Q: What is the target, and where is the site?

A: It is the protein component of ribonuclease P from Barnesiella, possibly just one domain. The site spans a helix and neighbouring strands and loops.

Q: The binder is a nanobody, and both chains are numbered sequentially.

Target: MNDHKLPKNEKLCSRTAIDRLFAEGSSFIVYPIRVVYRIDDSESAPPRFFINIPKRNFKRAVKRVYLRRRIREAYRLNKQILTEPLSRQSRTAHLAFLYLDKNLNDFHFIEKKVVEILERLARKIESQQTPS

Starting binder: QVQLQESGGGLVQAGGSLRLSCAAAGRTDDVYAMGWFRQAPGKEREFVGTMILLIDTTYYADSVKGRFIISRDNAKNTVYLQMNSLKPEDTAVYYCAARRLGSGLEDRYKYWGQGTQVTVSS

Computed backbone of the complex, before any changes:
């Protein structure tokens, strides 16, 4: 049965890992989401990530849960776009999805943006491994 | 190309409170952390606390935990240090510092303010 919760091996939660992500990572924006990412060499480990919905923009927890669930589900349904090129190169990634908008967005809109992010990440990974 | 400006320092009695401000200007879109350091005369600069701006998470030195609170202005690139229950040993020049995304693992803040004096009288 499908589990909508993020598996523990895909969750990025340690202070050290989060600090390393920001100190060594790069970012880009596919509005309304900023992604911070760091590519790492490892054996077939799944990517680890977290989702930040700022309390300053969403005071009510129900709205933050709504957005976090939609972003997590969009990733779950589409993660192969990123995980397949990473696995081919024996690499992994650490990611943060940072929500920037002050408004809610529905799932189809969020999914479109998450797919665009994953495709852009996949292109960056493939450009880093030039055939030769 | 990040400029930092501290304000709010001054003289206060022991047990009192002060609030410092740090405003960031320039190319701030990649500033991911803003922190506070302090330096007493004849001592090395020491970490006080930091905020990871992208996720609003704060960390503090043990010596100030529970007494100092870092917050930010939702509308501006400004970080505050609320200092409560001040002690004479908190007397120092307080510096604001910033780190940008991708600056490396070295625990070095690249951008620094000029500092603001905090003096706590007994």
């Amino acid at each position: 049965m499908n589990d909508h919760k993020l598996p523990k091996n895909e969750k990025l939660c340690s202070r050290t890992a989060i600090d390393r992500l920001f100190a060594e990572g790069s970012s880009f924006i596919v509005y309304p989401i900023r992604v911070v990412y760091r590519i790492d060499d490892s054996e077939s480990a799944p990517p680890r990530f977290f989702i930040n919905i700022p309390k300053r923009n969403f005071k009510r927890a129900v709205k933050r849960v709504y957005l976090r669930r939609r972003i997590r589900e969009a990733y779950r349904l589409n993660k192969q776009i990123l995980t397949e090129p990473l696995s081919r190169q024996s690499r992994t990634a650490h990611l943060a999805f940072l929500y920037l908008d002050k408004n809610l967005n529905d799932f189809h809109f969020i999914e479109k943006k998450v797919v665009e992010i994953l495709e852009r990440l996949a292109r960056k990974i493939e450009s880093q491994q030039t055939p030769s | 190309q990040v400029q930092l400006q501290e304000s709010g320092g001054g003289l206060v009695q022991a047990g009192g409170s002060l609030r410092l401000s740090c405003a960031a200007a320039g190319r701030t879109d990649d500033v991911y952390a803003m922190g506070w350091f302090r330096q007493a005369p004849g001592k090395e600069r020491e970490f006080v606390g930091t905020m990871i701006l992208l996720i609003d998470t704060t960390y503090y030195a043990d010596s100030v935990k529970g007494r100092f609170i870092i917050s930010r202005d939702n509308a501006k690139n400004t970080v505050y240090l609320q200092m409560n229950s001040l002690k004479p040993e908190d007397t120092a020049v307080y510096y604001c510092a910033a780190r940008r995304l991708g600056s490396g693992l070295e625990d070095r803040y690249k951008y620094w303010g000029q500092g603001t004096q905090v003096t706590v009288s007994s």

What are the answers based on?

A: Every structure and binding effect is computed from modelled interfaces, not measured. Each step is compared with the incumbent, the best design so far.

Q: The binder's D56, in CDR2, forms a salt bridge with target R56. Tell me if D56S compromises binding.

A: Yes, predicted binding is severely compromised. No reliable pose emerges, probably because neutral serine cannot replace the charge pairing.

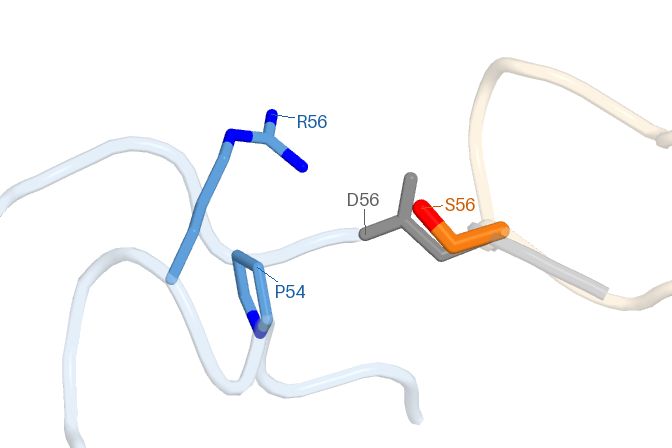
D56S near target P54 and R56, with the old side chain gray, the new one orange and target residues blue. These views use one predicted model apiece and draw its polar contacts as dashes; the discussion ignores those that don't recur across predictions.

Q: S103, in CDR3, hydrogen-bonds to target A23, backbone to backbone. Would you expect S103G to destabilise the complex?

A: No, stability likely stays about the same. Glycine keeps that bond, which needs no side chain. The incumbent stays.

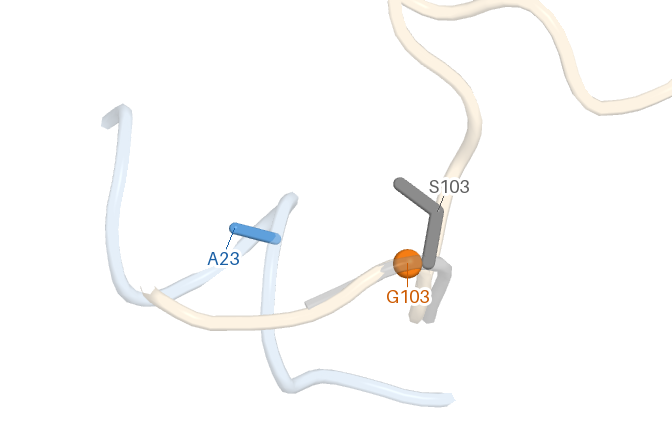
S103G beside target A23.

Q: L101, in CDR3, rests against target F22 and V36. Is the L101Q variant a stronger binder?

A: No, it is predicted to be far weaker, with no dependable pose. A polar amide presumably suits this greasy patch poorly.

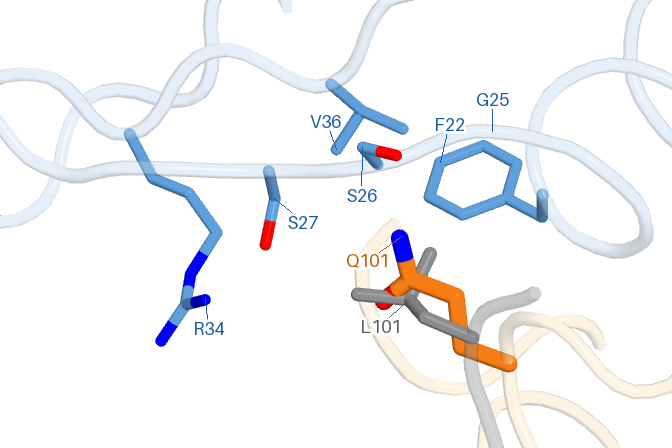
L101Q among target F22, G25, S26, S27, R34 and V36.

Q: G104 also bonds to target A23 through the backbone. Tell me if G104A compromises binding.

A: Yes, badly, in the prediction. Alanine holds no lasting contact, and the binder's G102 loses its bond to target F22. The loop may need a conformation that only glycine adopts easily.

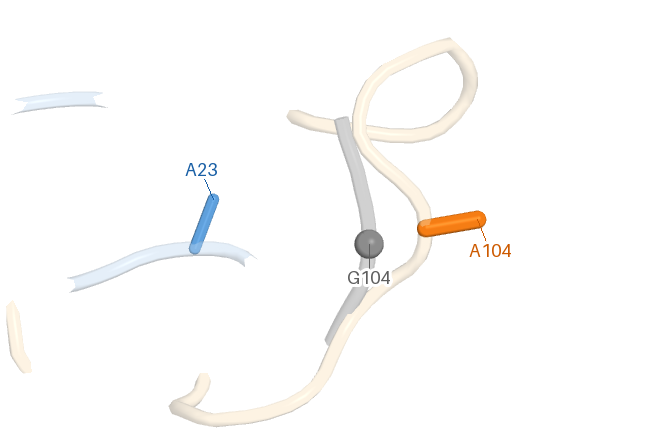
G104A beside target A23.

Q: Would you expect D56V, at the salt bridge to target R56, to destabilise the complex?

A: Yes, it is likely much less stable. The pose becomes uncertain, and a hydrophobic side chain offers arginine no countercharge.

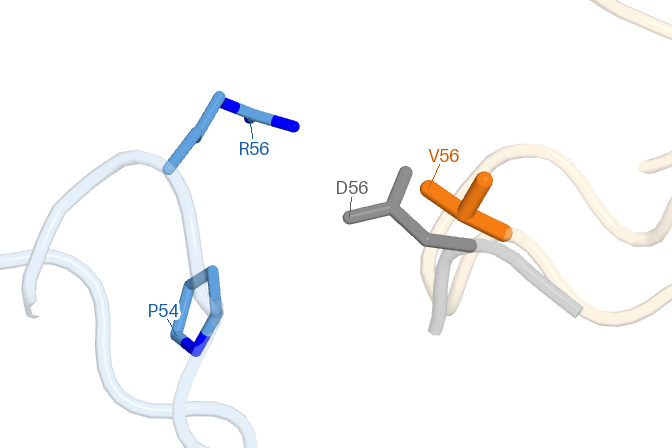
D56V near target P54 and R56.

Q: Y32, in CDR1, touches target F22 and A23; L54, in CDR2, touches target F22 and L98. Is the Y32F/L54I variant stronger?

A: No, it is modelled as far weaker. Both keep their partners, and I54 adds a backbone bond to target N52, but the binder's I55 loses target F22. Either mutation could be responsible.

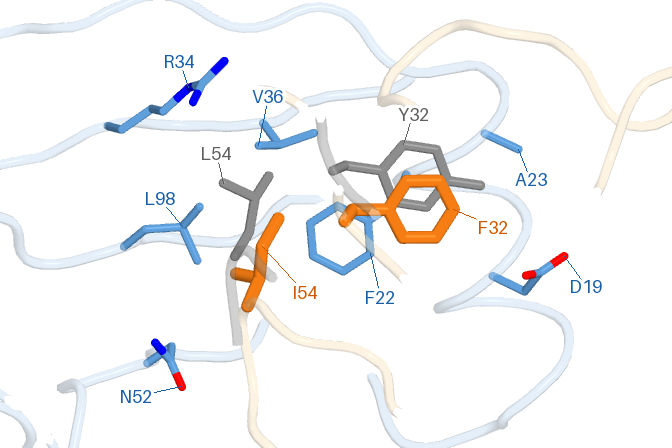
L54I and Y32F with target F22, A23, N52 and L98.

Q: Y32L changes that same neighbour of target F22 and A23, while R99I replaces a CDR3 arginine grazing target D19 and A23. Tell me if they compromise binding.

A: Yes, predicted binding drops steeply, leaving no trustworthy pose. Losing the ring, the charge or both could explain it.

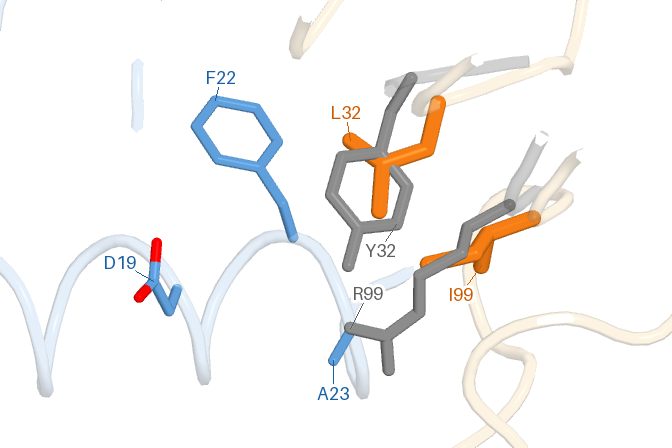
Y32L and R99I near target D19, F22 and A23.

Q: Would you expect L54K, replacing the leucine against target F22 and L98, to destabilise the complex?

A: Yes, it is likely greatly destabilised, with no convincing pose. Lysine would bring a charge onto hydrophobic surface, near the target's positive R34.

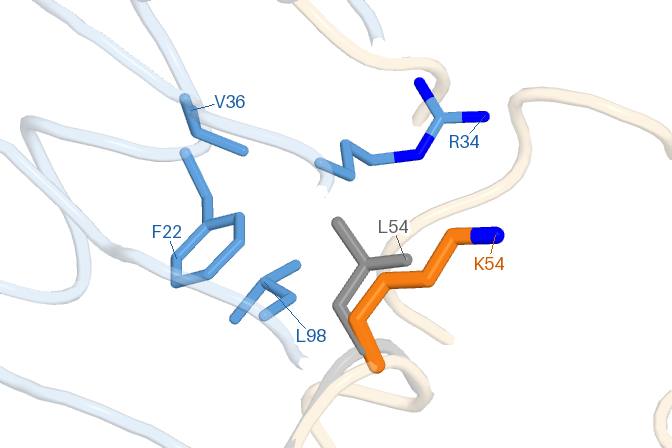
L54K among target F22, R34, V36 and L98.

Q: Is Y32F alone, against target F22 and A23, a stronger binder?

A: Yes, predicted stronger, and it becomes the incumbent. The ring keeps both contacts, though the binder's L101 loses target V36. The contacts don't explain the gain; perhaps the hydroxyl was costly to bury. This points to L54I as the liability in the earlier pair.

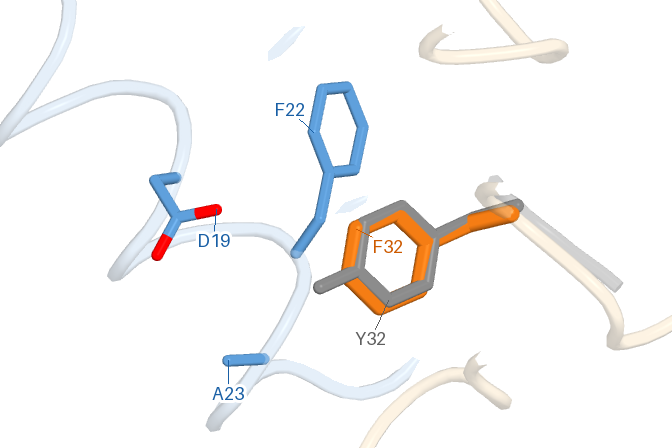
Y32F near target D19, F22 and A23.

Q: Y59, in CDR2, lies against target R15, and S103 bonds to target A23. Tell me if Y59E with S103F compromises binding.

A: No, predicted binding is about unchanged, so the incumbent stays. E59 forms a salt bridge with R15, and F103 keeps the backbone bond. The binder's L101 gains target S26 and V36, while its framework N74 loses target R56. Gains and losses may cancel.

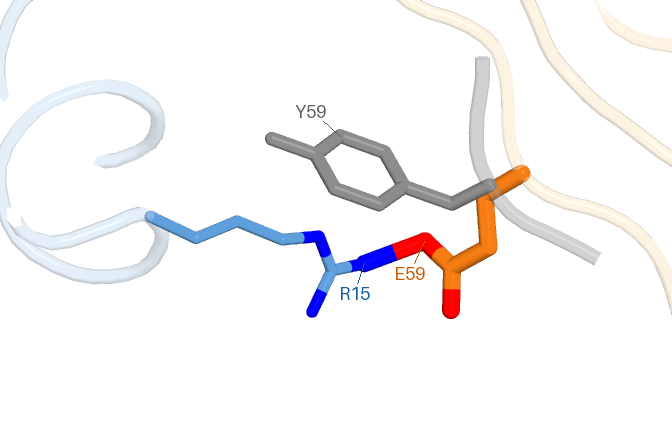
Y59E beside target R15.

Q: D29, in CDR1, makes a backbone hydrogen bond to target R34. Would you expect D29F, plus S103M at the bond to target A23, to destabilise the complex?

A: No, it is likely stabilised, and both mutations join the incumbent. The backbone bonds persist, and F29 now lies against target I29 and R34. That added packing may be the reason, though M103 could contribute.

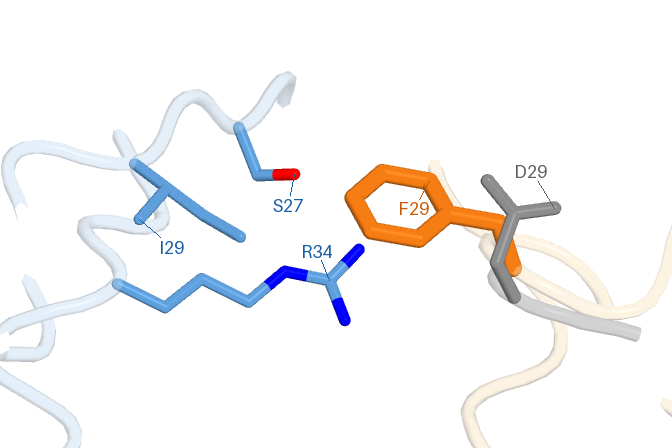
D29F near target S27, I29 and R34.

Q: F32 touches target F22 and A23; I55, in CDR2, touches target F22, F50 and N52. Is the F32L/I55L variant stronger?

A: No, the prediction is far weaker. L55 keeps its partners, but L32 loses A23. The binder's L101 gains target G25, S26 and S27, while its I52, L54 and Y59 lose target F22, L98 and R15 respectively. Either change of shape may unseat CDR2.

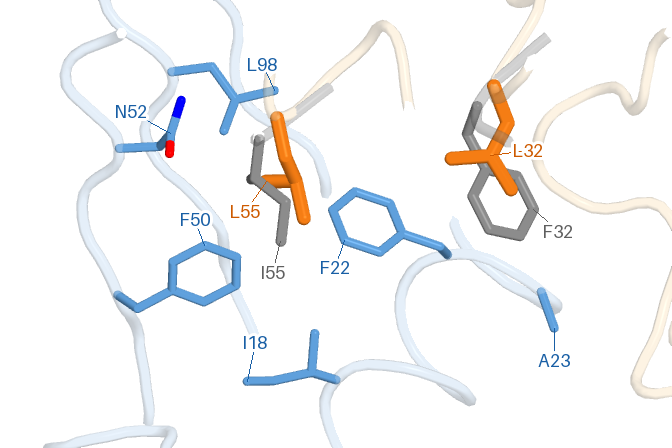
I55L and F32L with target F22, A23, F50 and N52.

Q: I52, in CDR2, meets target F22, and G102 makes backbone bonds to target F22, A23 and G25. Tell me if I52K with G102P compromises binding.

A: Yes, heavily, by prediction, and no credible pose remains. Lysine puts charge against an aromatic patch, and proline lacks a backbone NH to donate. Either might suffice.

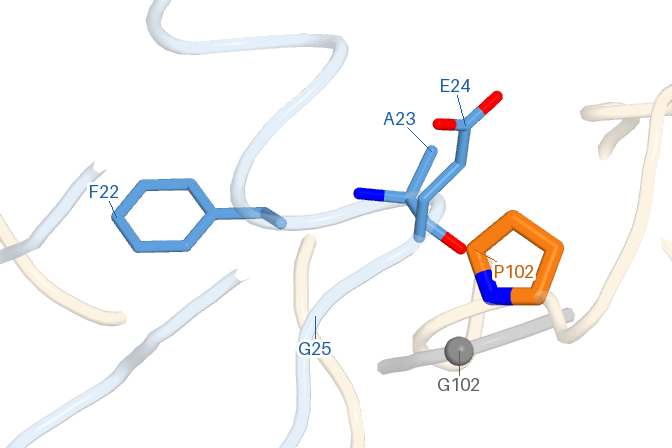
G102P laid onto the earlier design's pose, beside target F22, A23, E24 and G25.

Q: In the incumbent, R99 forms a salt bridge with target D19, and L105, also in CDR3, touches target R20 and A23. Would you expect R99Q with L105I to destabilise the complex?

A: Yes, it is likely far less stable. Q99 only brushes A23, I105 touches R20 and target E24, and the binder's F29 loses its bond to target R34. The missing salt bridge is a plausible cause, but isn't isolated.

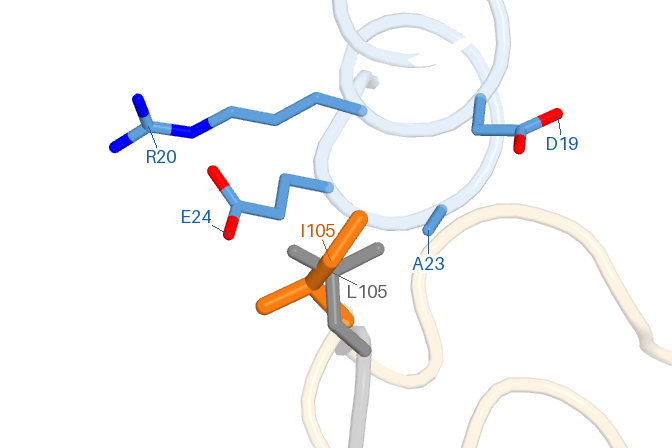
L105I near target D19, R20, A23 and E24.

Q: R99K alters that bridge to target D19, and G102F replaces the glycine bonded to target F22, A23 and G25. Is this variant stronger?

A: No, it is predicted weaker. K99 makes no persistent contact. F102 spreads over target F22, G25, S26, S27 and V36, but keeps only the F22 bond. Despite new contacts from the binder's I55 and L105, its F29 loses target I29 and R34. Added bulk may shift the binder, or lysine may not substitute for arginine.

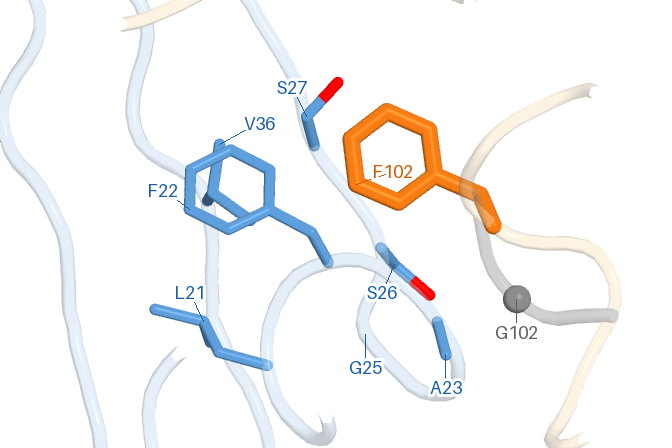
G102F among target F22, A23, G25, S26, S27 and V36.

Q: Tell me if D56N, at the salt bridge to target R56, compromises binding.

A: Yes, predicted binding falls sharply. Asparagine hardly reaches R56 despite its similar shape. Together with serine and valine, this suggests that the charge is what matters.

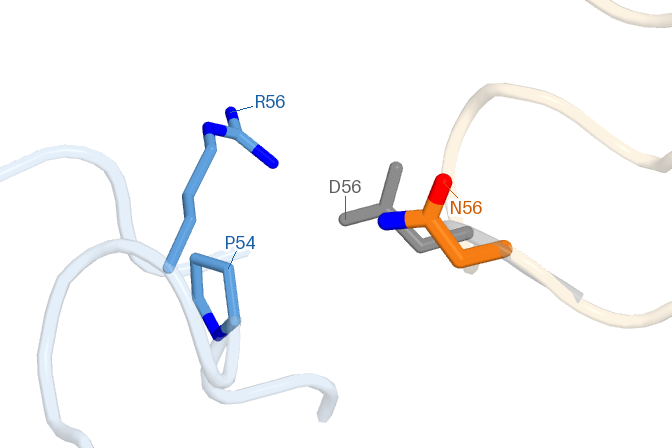
D56N near target P54 and R56.

Q: L54 touches target F22 and L98, with a backbone bond to target N52; E106, in CDR3, has no regular partner. Would you expect L54F with E106K to destabilise the complex?

A: No, it is likely stabilised, and both mutations enter the incumbent. F54 keeps those contacts and adds target R34 and V36, while K106 remains unengaged. The binder's L101 gains target S26 and S27, and its G102 loses the bond to target G25. The ring probably fills the hydrophobic patch better, though E106K may contribute.

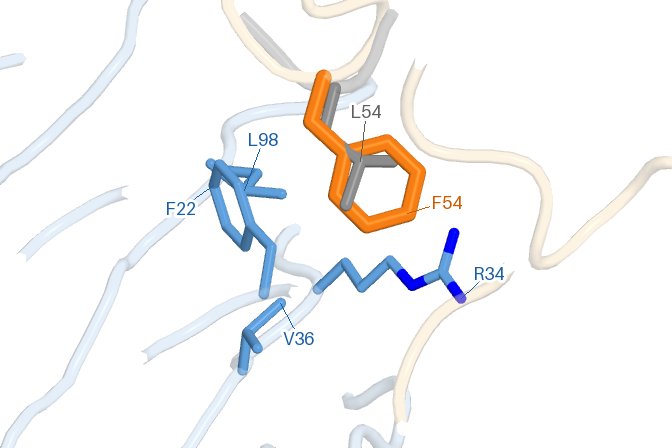
L54F among target F22, R34, V36 and L98.

Q: Which design is best overall?

A: That one, carrying D29F, Y32F, L54F, S103M and E106K. It is predicted to bind far better than the start, with a confidently modelled interface.

Final binder: QVQLQESGGGLVQAGGSLRLSCAAAGRTFDVFAMGWFRQAPGKEREFVGTMILFIDTTYYADSVKGRFIISRDNAKNTVYLQMNSLKPEDTAVYYCAARRLGMGLKDRYKYWGQGTQVTVSS

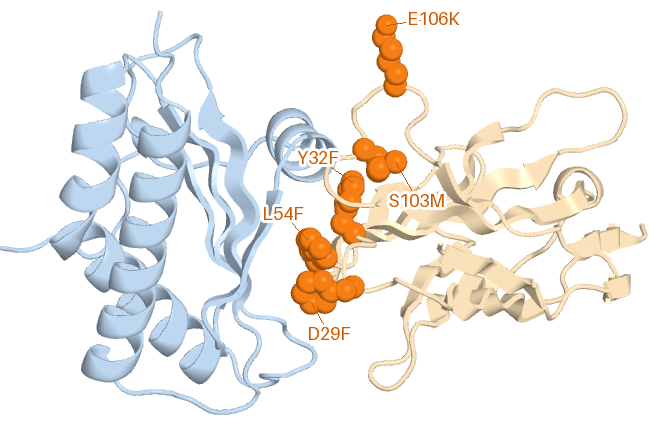
The final complex, with the target pale blue, the binder pale orange and side chains differing from the start as orange spheres.

Q: What does this target want from a binder?

A: The predictions favor hydrophobic cover around target F22, supplied by the binder's F32, I52, F54, I55 and L101, with F29 against target I29 and R34. Salt bridges flank this core: binder D56 to target R56, D30 to target R34, and R99 and R108 to target D19, though D30 and R108 were never varied. Binder residues 102 to 104 hold the target's F22 and A23 through the backbone, favoring glycine at 104 and probably 102, while 103 is permissive.

In the binder, the predictions argue against neutralising D56, putting glutamine at 101, or placing lysine or, apparently, isoleucine at 54. Leucine at 32 and replacements of R99 also look unfavorable, though they appear only alongside other mutations.